# Substitutions in a minibinder against CbiX

The target is the cobalamin biosynthesis protein CbiX from Gammaproteobacteria.

Target sequence (possibly one domain of the protein): MNILLLIAHGSRREESNLEIESLVKKITSLNNEEFDSVIHGFLEFASPNIEEAIQKCSDMGASSVTILPYFLSAGVHITRDIPEEISKAYAKNPNLKIKIANYFGSRDEIAEILIKTALDIK

Starting minibinder, 92 residues: QGPVLQITLTNAKTGQQVIGFLLVNPSENSPVVKEFLAGIERYAELYNSGDEGRKKAIEELRRLRERMKREGSSEQYLQQARNLIESMEELQ

Predicted structure:
Amino acid sequence: MNILLLIAHGSRREESNLEIESLVKKITSLNNEEFDSVIHGFLEFASPNIEEAIQKCSDMGASSVTILPYFLSAGVHITRDIPEEISKAYAKNPNLKIKIANYFGSRDEIAEILIKTALDIK
Amino acid sequence: QGPVLQITLTNAKTGQQVIGFLLVNPSENSPVVKEFLAGIERYAELYNSGDEGRKKAIEELRRLRERMKREGSSEQYLQQARNLIESMEELQ
Repeated sequence: MNILLLIAHGSRREESNLEIESLVKKITSLNNEEFDSVIHGFLEFASPNIEEAIQKCSDMGASSVTILPYFLSAGVHITRDIPEEISKAYAKNPNLKIKIANYFGSRDEIAEILIKTALDIK
Repeated sequence: QGPVLQITLTNAKTGQQVIGFLLVNPSENSPVVKEFLAGIERYAELYNSGDEGRKKAIEELRRLRERMKREGSSEQYLQQARNLIESMEELQ
């Protein structure tokens, strides 16, 4: 069982966290052959946190978890904080295959998406 | 419980990176396990050097994992070595 875990920063504003939950529903509705399930987690301020989200993957019977950081730039959250939190969770689940993919903002395609967004083009 | 090692794999063509993880078990210190742990940085560097290095890193890890299995290494280390090989194969 392969799980995609979308990690966002999290917010004390519930509305912002609900946007992440809505995004996961949209991703889940896509026809993909690589991931059996898509779930979310937060670095700070909201549940589930990273450890809780990874434990949920284990409880669901995952053999593999791909973590996708939903961040626009590579700050200390990408380079240090997220890997450190995942290391703690991995120590509790060392047979679980966990890998961190590149953060969302690292894709070249984001430049075109920004132009489309600025022009309100679909 | 020992430290968790982070292993950064980089696709030399795209620059795409994946971070993998390995938990050290301090009570398992056989020569083949020591060789595996000591080689982790070298395998990542070899993988990151390009297509020939990637193929060589995967081949060397497969051979080492077979030795680990023959010599009775733990399921933890056998699974972690398998996971690393699979991550190297998937990032192509």

Nothing here has been tested at the bench: all structures and effects on binding are model predictions.

## 1. Q6R

Binder Q6, on strand 1, hydrogen bonds to target S87. Computed binding for Q6R is about the same, so the starting design remains the current lead.

The arginine gives up that hydrogen bond and lies against target P83, while binder L23 loses contact with target A91. The gain and the losses may roughly cancel.

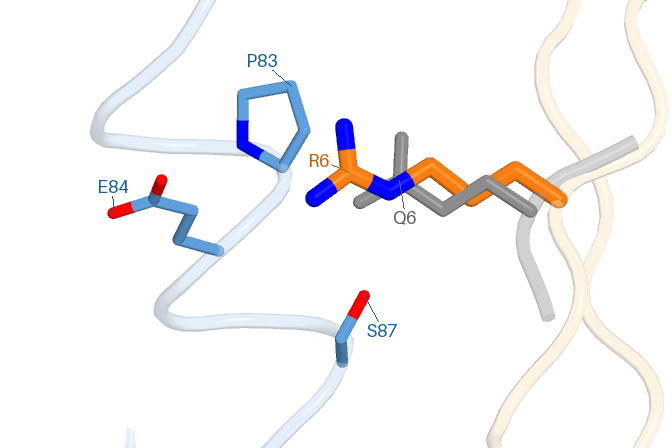
Q6R, with the old side chain in gray, the new one in orange, and target P83, E84 and S87 in blue. The close-ups each come from a single predicted structure, whose polar contacts are dashed; a bond that most other predictions lack is treated as absent in the text.

## 2. I19E

Binder I19, on strand 2, pairs backbone to backbone with target I100 and rests its side chain on the same residue. The predicted verdict on I19E is strongly destabilizing for binding, and it is dropped.

The model can no longer place the binder reliably. A likely cause is the cost of stripping water from a carboxylate beside a nonpolar isoleucine.

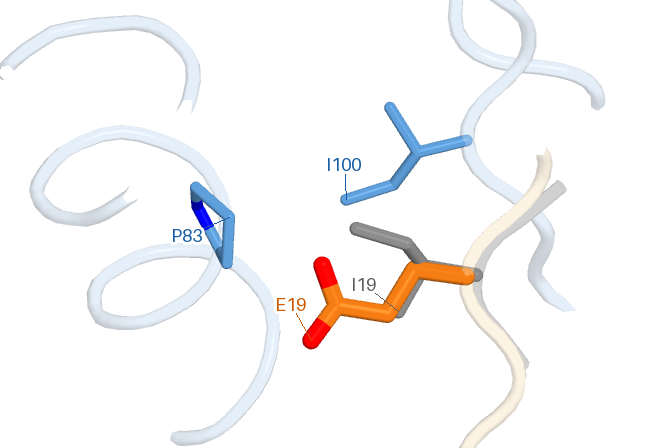
I19E laid onto the earlier design's pose, with target P83 and I100.

## 3. K56E

Binder K56 sits on helix 2 and has no lasting contact with the target. K56E is expected to improve binding, and this mutant becomes the current lead.

The glutamate doesn't engage the target either. Elsewhere, binder Q76 gains packing against target P94, and binder Q80 against target Y90 and P94, while binder Q17 loses a hydrogen bond to target N102. The charge reversal may act indirectly, perhaps by shifting how helix 3 sits.

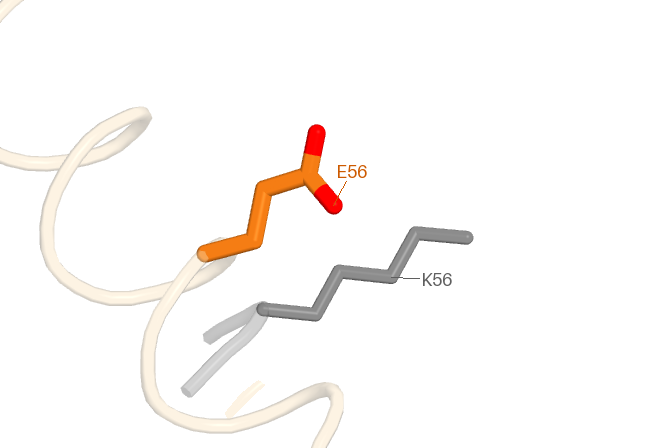
K56E, with no target residue near enough to draw.

## 4. R82Q

Binder R82, on helix 3, makes no consistent target contact. For R82Q, the computation gives weaker binding than the current lead, so arginine stays.

The glutamine also stays off the target, but binder L23 and Q76 lose their packing on target A91 and P94, respectively. The hydrogen bond from the binder's F21 backbone to target Y90 goes too. The arginine may help hold the binder's own structure in place.

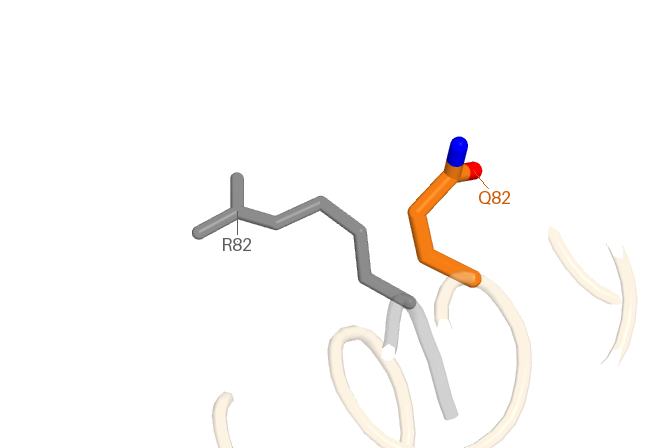
R82Q, with no target residue within drawing range.

## 5. S87Q

The binder's own S87, on helix 3, only grazes target K97 and K99. S87Q is judged in the model to be highly destabilizing for binding and is discarded.

No dependable bound arrangement emerges, so there are no new contacts to inspect. Possibly the space where this helix meets the target strand fits a serine but not a longer side chain.

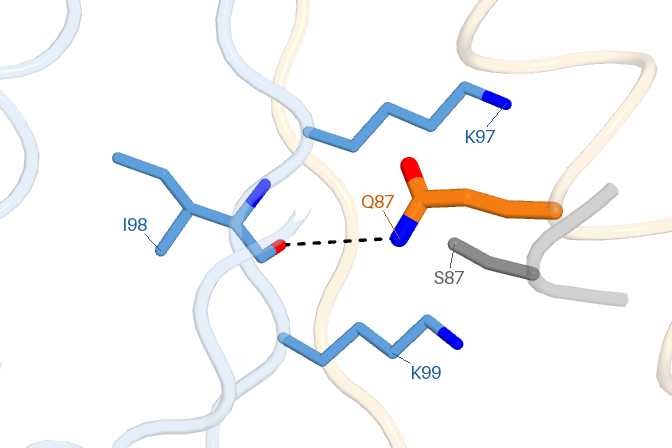
Binder S87Q beside target K97, I98 and K99.

## 6. G20Y

Binder G20, on strand 2, makes only marginal contact with target I98. G20Y is expected to weaken binding greatly, and the current lead is unchanged.

The tyrosine does reach target K99. However, binder Q80 loses its packing on target Y90 and P94, and binder N83 loses a hydrogen bond to the backbone of target N95. Both binder residues are on helix 3, suggesting that the large, rigid ring pushes that helix out of position.

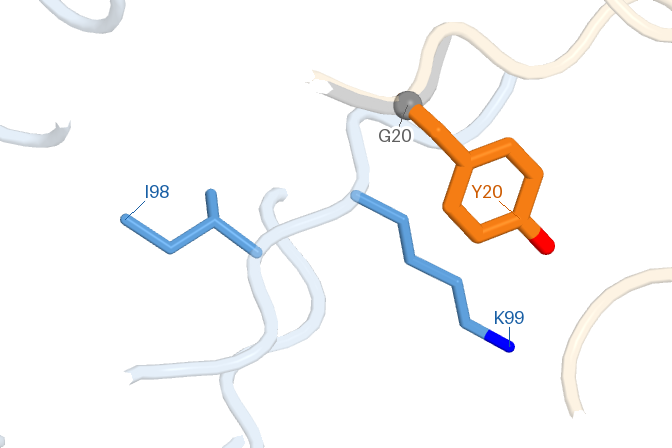
G20Y with target I98 and K99.

## 7. Q80M

Binder Q80, on helix 3, hydrogen bonds to target Y90 and packs against target Y90 and P94. Computed binding for Q80M is much weaker, so glutamine is retained.

Methionine keeps only the P94 contact. Binder V4 and Q6 also let go of target S87, and the binder's F21 backbone loses its bond to target Y90. Methionine has similar reach but no amide, so the glutamine's hydrogen bond probably helps align the surrounding interface.

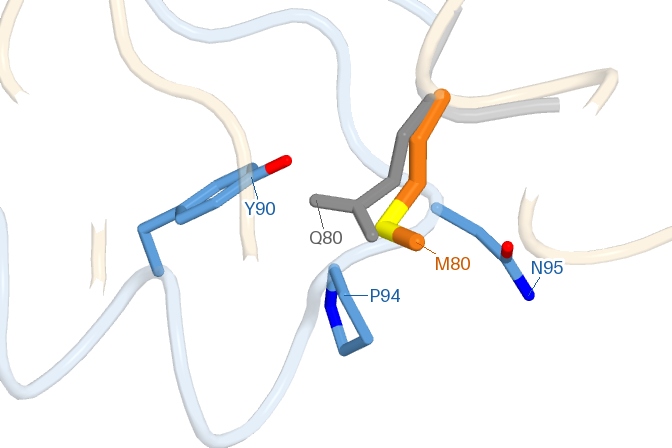
Q80M with target Y90, P94 and N95.

## 8. F21Y

Binder F21, on strand 2, nestles among target I86, S87, Y90, I98 and I100, and its backbone hydrogen bonds to target Y90. The model's verdict on F21Y is a large loss of binding, and it is set aside.

Tyrosine keeps most of those contacts, loses target I98 and adds a hydrogen bond to the backbone of target P83. Meanwhile, binder Q17 and I19 lose their backbone pairing with target N102 and I100, and binder V18 leaves target K99. Accommodating the hydroxyl seems to pry the paired strands apart, a poor trade for the new bond.

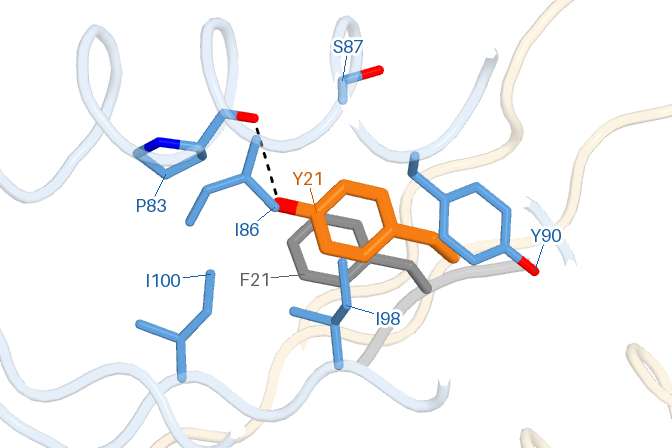
F21Y among target P83, I86, S87, Y90, I98 and I100.

## 9. I19T

This substitution returns to binder I19, which meets target I100 through both backbone and side chain. I19T is expected to weaken binding sharply, so isoleucine stays.

Threonine preserves both interactions, yet binder Q76 loses target P94, and binder Q80 loses its hydrogen bond and packing with target Y90. Together with I19E, this suggests that the position needs a fully nonpolar side chain; a branched, strand-friendly shape is apparently not enough.

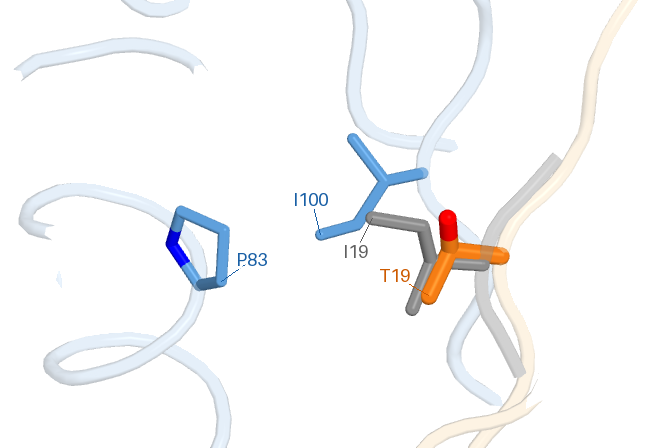
I19T next to target P83 and I100.

## 10. F21M

The ring of binder F21 lies between the target helix carrying I86, S87 and Y90 and the target strand carrying I98 and I100. For F21M, the calculation gives far weaker binding, and the mutant is rejected.

The model finds no convincing way to dock it. Methionine is hydrophobic, but its slim, flexible chain probably cannot fill the space as a flat ring does.

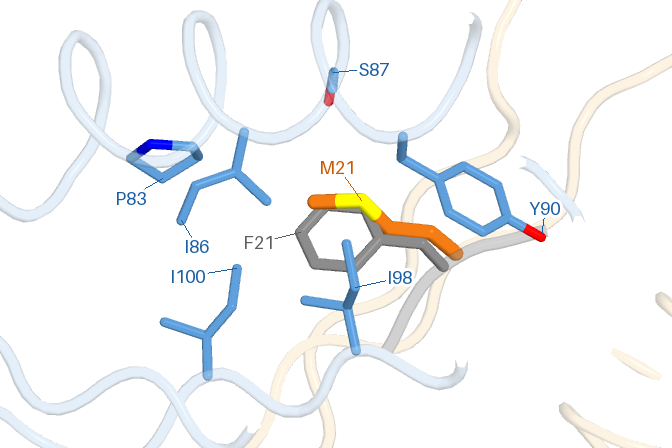
F21M surrounded by target P83, I86, S87, Y90, I98 and I100.

## 11. L22A

Binder L22, on strand 2, just brushes target Y90. L22A comes out as severely destabilizing for predicted binding and is not carried forward.

Alanine makes the same faint contact, but binder V4 and Q6 lose target S87, and the binder's F21 backbone loses its bond to target Y90. The leucine may brace the sheet through packing within the binder, which would make it important despite touching so little of the target.

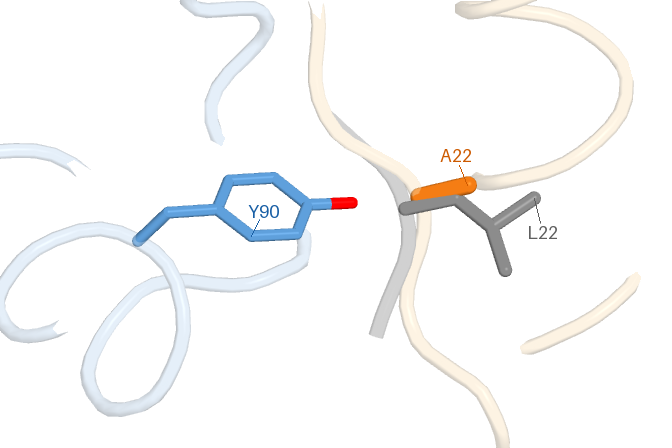
L22A near target Y90.

## 12. E75P

Binder E75, on helix 3, has no persistent contact with the target. E75P is expected to weaken binding, so the current lead stands.

Proline adds no contact, and binder Q80 stops packing against target Y90. Because proline restricts the backbone and lacks an amide hydrogen, it may alter how this helix presents its interface residues.

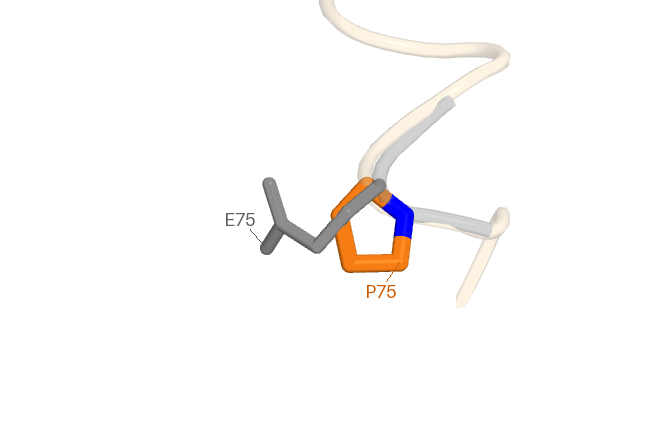
E75P, with no target residue close enough to show.

## 13. V4Y

Binder V4, on strand 1, sits against S87, Y90 and A91 of the target helix. Computed binding for V4Y is far weaker, and valine is kept.

The binder's position on the target becomes uncertain. Valine probably fits a shallow space between sheet and helix, where a tyrosine would hold the two surfaces apart.

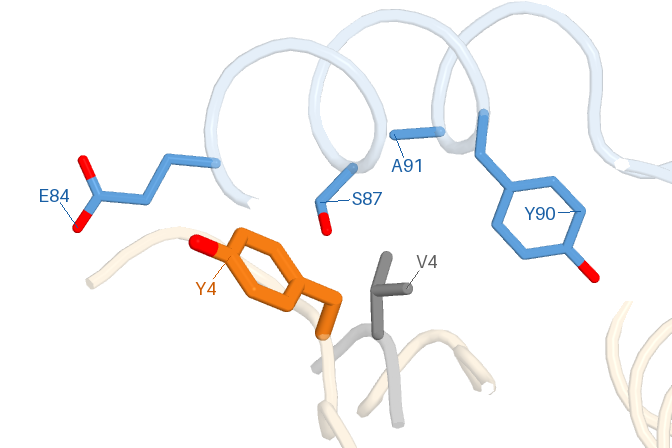
V4Y facing target E84, S87, Y90 and A91.

## 14. I58L

Binder I58, on helix 2, does not consistently touch the target. The predicted verdict on I58L is stabilizing for binding, making K56E+I58L the current lead.

Leucine stays off the target too, and the contacts don't explain the gain. Better packing inside the binder, or leucine's greater preference for helices, could contribute.

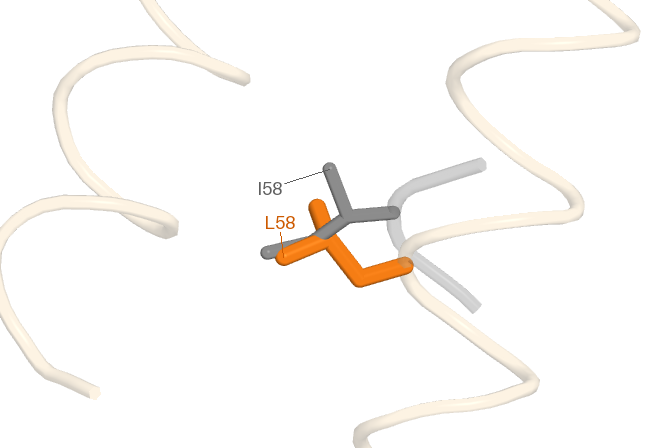
I58L, with the target's residues too distant to draw.

## 15. L23A

Binder L23, on strand 2, covers target Y90, A91 and P94. L23A is expected to weaken binding substantially relative to the current lead and is dropped.

Alanine scarcely reaches target Y90 and P94. Binder V4 and Q6 also lose target S87, and the bond from the binder's F21 backbone to target Y90 disappears. The leucine's nonpolar bulk likely anchors this end of the sheet on the target helix.

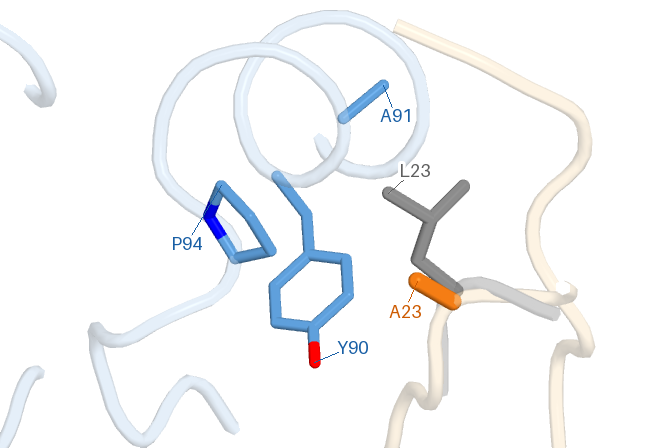
L23A opposite target Y90, A91 and P94.

## 16. Q80M

The substitution from mutant 7 is now made with I58L present. Binder Q80 still hydrogen bonds to target Y90 and lies against target Y90 and P94. The computed result is again much weaker binding, so glutamine stays.

As before, methionine holds only P94. Binder L23 gains a backbone hydrogen bond to target Y90 but loses target A91, and binder Q6 and F21 lose their hydrogen bonds to target S87 and Y90. A similar result in both backgrounds strengthens the inference that the amide matters.

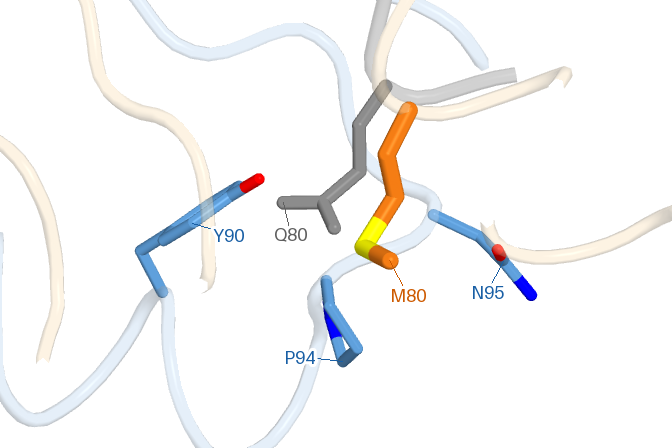
Q80M beside target Y90, P94 and N95.

## 17. E86L

Binder E86, on helix 3, forms a salt bridge with target K97. The model rates E86L as heavily destabilizing for binding, and it is discarded.

No trustworthy complex is predicted. Leucine cannot pair with the lysine's charge, so the substitution probably removes an electrostatic anchor for helix 3 and leaves a greasy side chain in a polar setting.

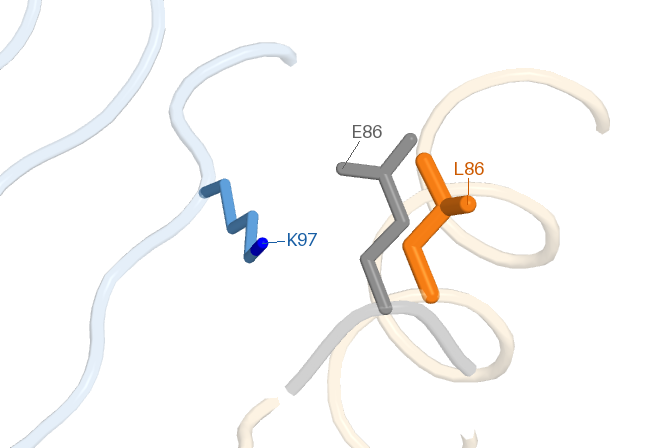
E86L with target K97.

## 18. Q76R

Binder Q76, on helix 3, leans on target P94. Q76R is expected to weaken binding by a wide margin, leaving the current lead in place.

Arginine loses that contact and only skims target N95. Binder L23 also stops packing on target Y90 and A91, as does binder Q80 on target Y90. The longer, charged side chain may fit poorly against this target loop and unsettle its neighbors.

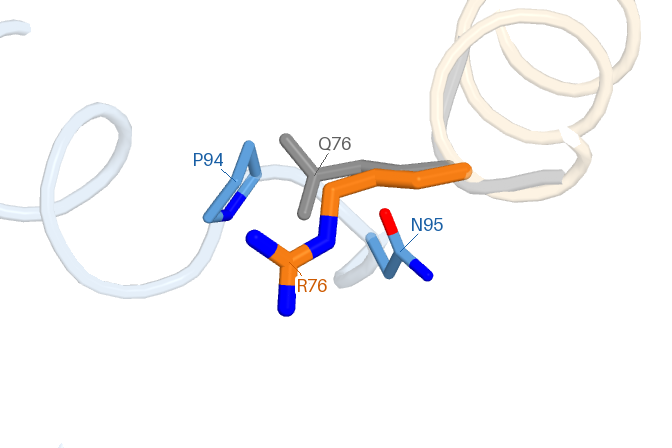
Q76R near target P94 and N95.

## 19. G20L

Binder G20 on strand 2 is still only just in contact with target I98. Computed binding for G20L is tighter, and this mutant becomes the current lead.

Leucine packs against target K99, as tyrosine does in mutant 6, but without the losses along helix 3. It is plausibly big enough to meet the lysine's hydrocarbon stem, yet small and adaptable enough to fit. Replacing glycine may also steady the strand, provided the new side chain has room.

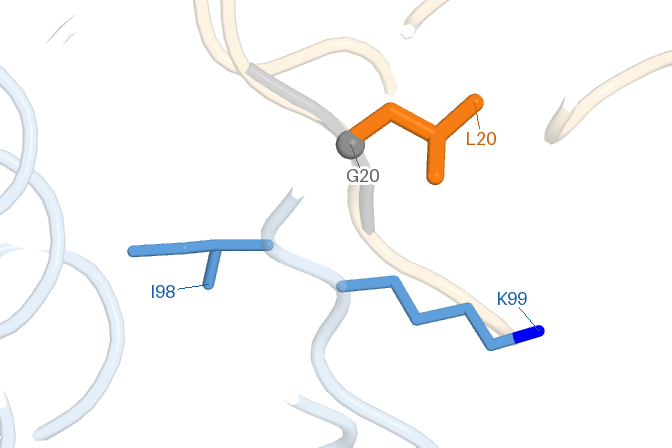
G20L with target I98 and K99.

## The final design and what the target wants

The best design overall is G20L+K56E+I58L. It is predicted to bind far better than the starting design, and its interface is modeled with confidence.

Final sequence: QGPVLQITLTNAKTGQQVILFLLVNPSENSPVVKEFLAGIERYAELYNSGDEGRKEALEELRRLRERMKREGSSEQYLQQARNLIESMEELQ

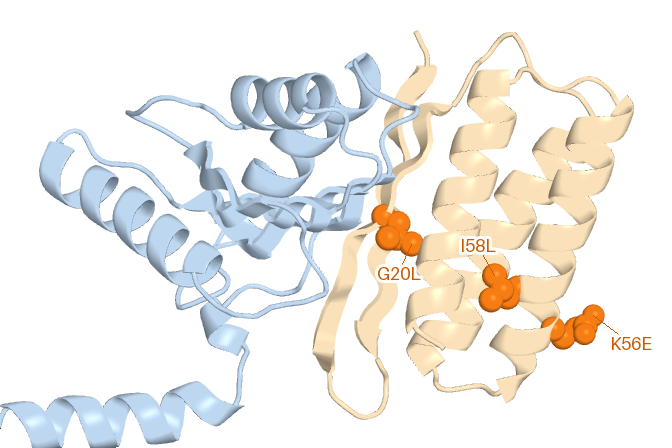
The whole final complex, with the target in pale blue, the binder in pale orange, and the G20L, K56E and I58L side chains as orange spheres.

The predictions favor a binder that pairs a strand with the target's own, joining the backbones of binder Q17 and I19 to target N102 and I100. Along that strand they favor closely fitted nonpolar side chains: isoleucine at 19, leucine at 20 against target K99, phenylalanine at 21 between the target's helix and strand, and leucine at 23 over target Y90, A91 and P94. On strand 1, compact V4 suits the target helix, while position 6 accepts glutamine or arginine.

On binder helix 3, the predicted preference is polar. Binder Q76 rests on target P94, binder Q80 hydrogen bonds to target Y90, and binder E86 pairs with target K97, with a small serine next door at binder position 87. Binder N83 and E90 add a hydrogen bond to target N95 and salt bridges to target K97 and K99, though no mutant tests them. Away from the interface, the model favors E56 and L58 in the binder, and keeping its L22, E75 and R82 despite their having little or no target contact.

The predictions argue against polar side chains at binder position 19, tyrosine at 4, 20 or 21, methionine at 21 or 80, alanine at 22 or 23, arginine at 76, leucine at 86 and glutamine at 87. They favor a new contact when it leaves the strand pairing and the packing around target Y90 intact.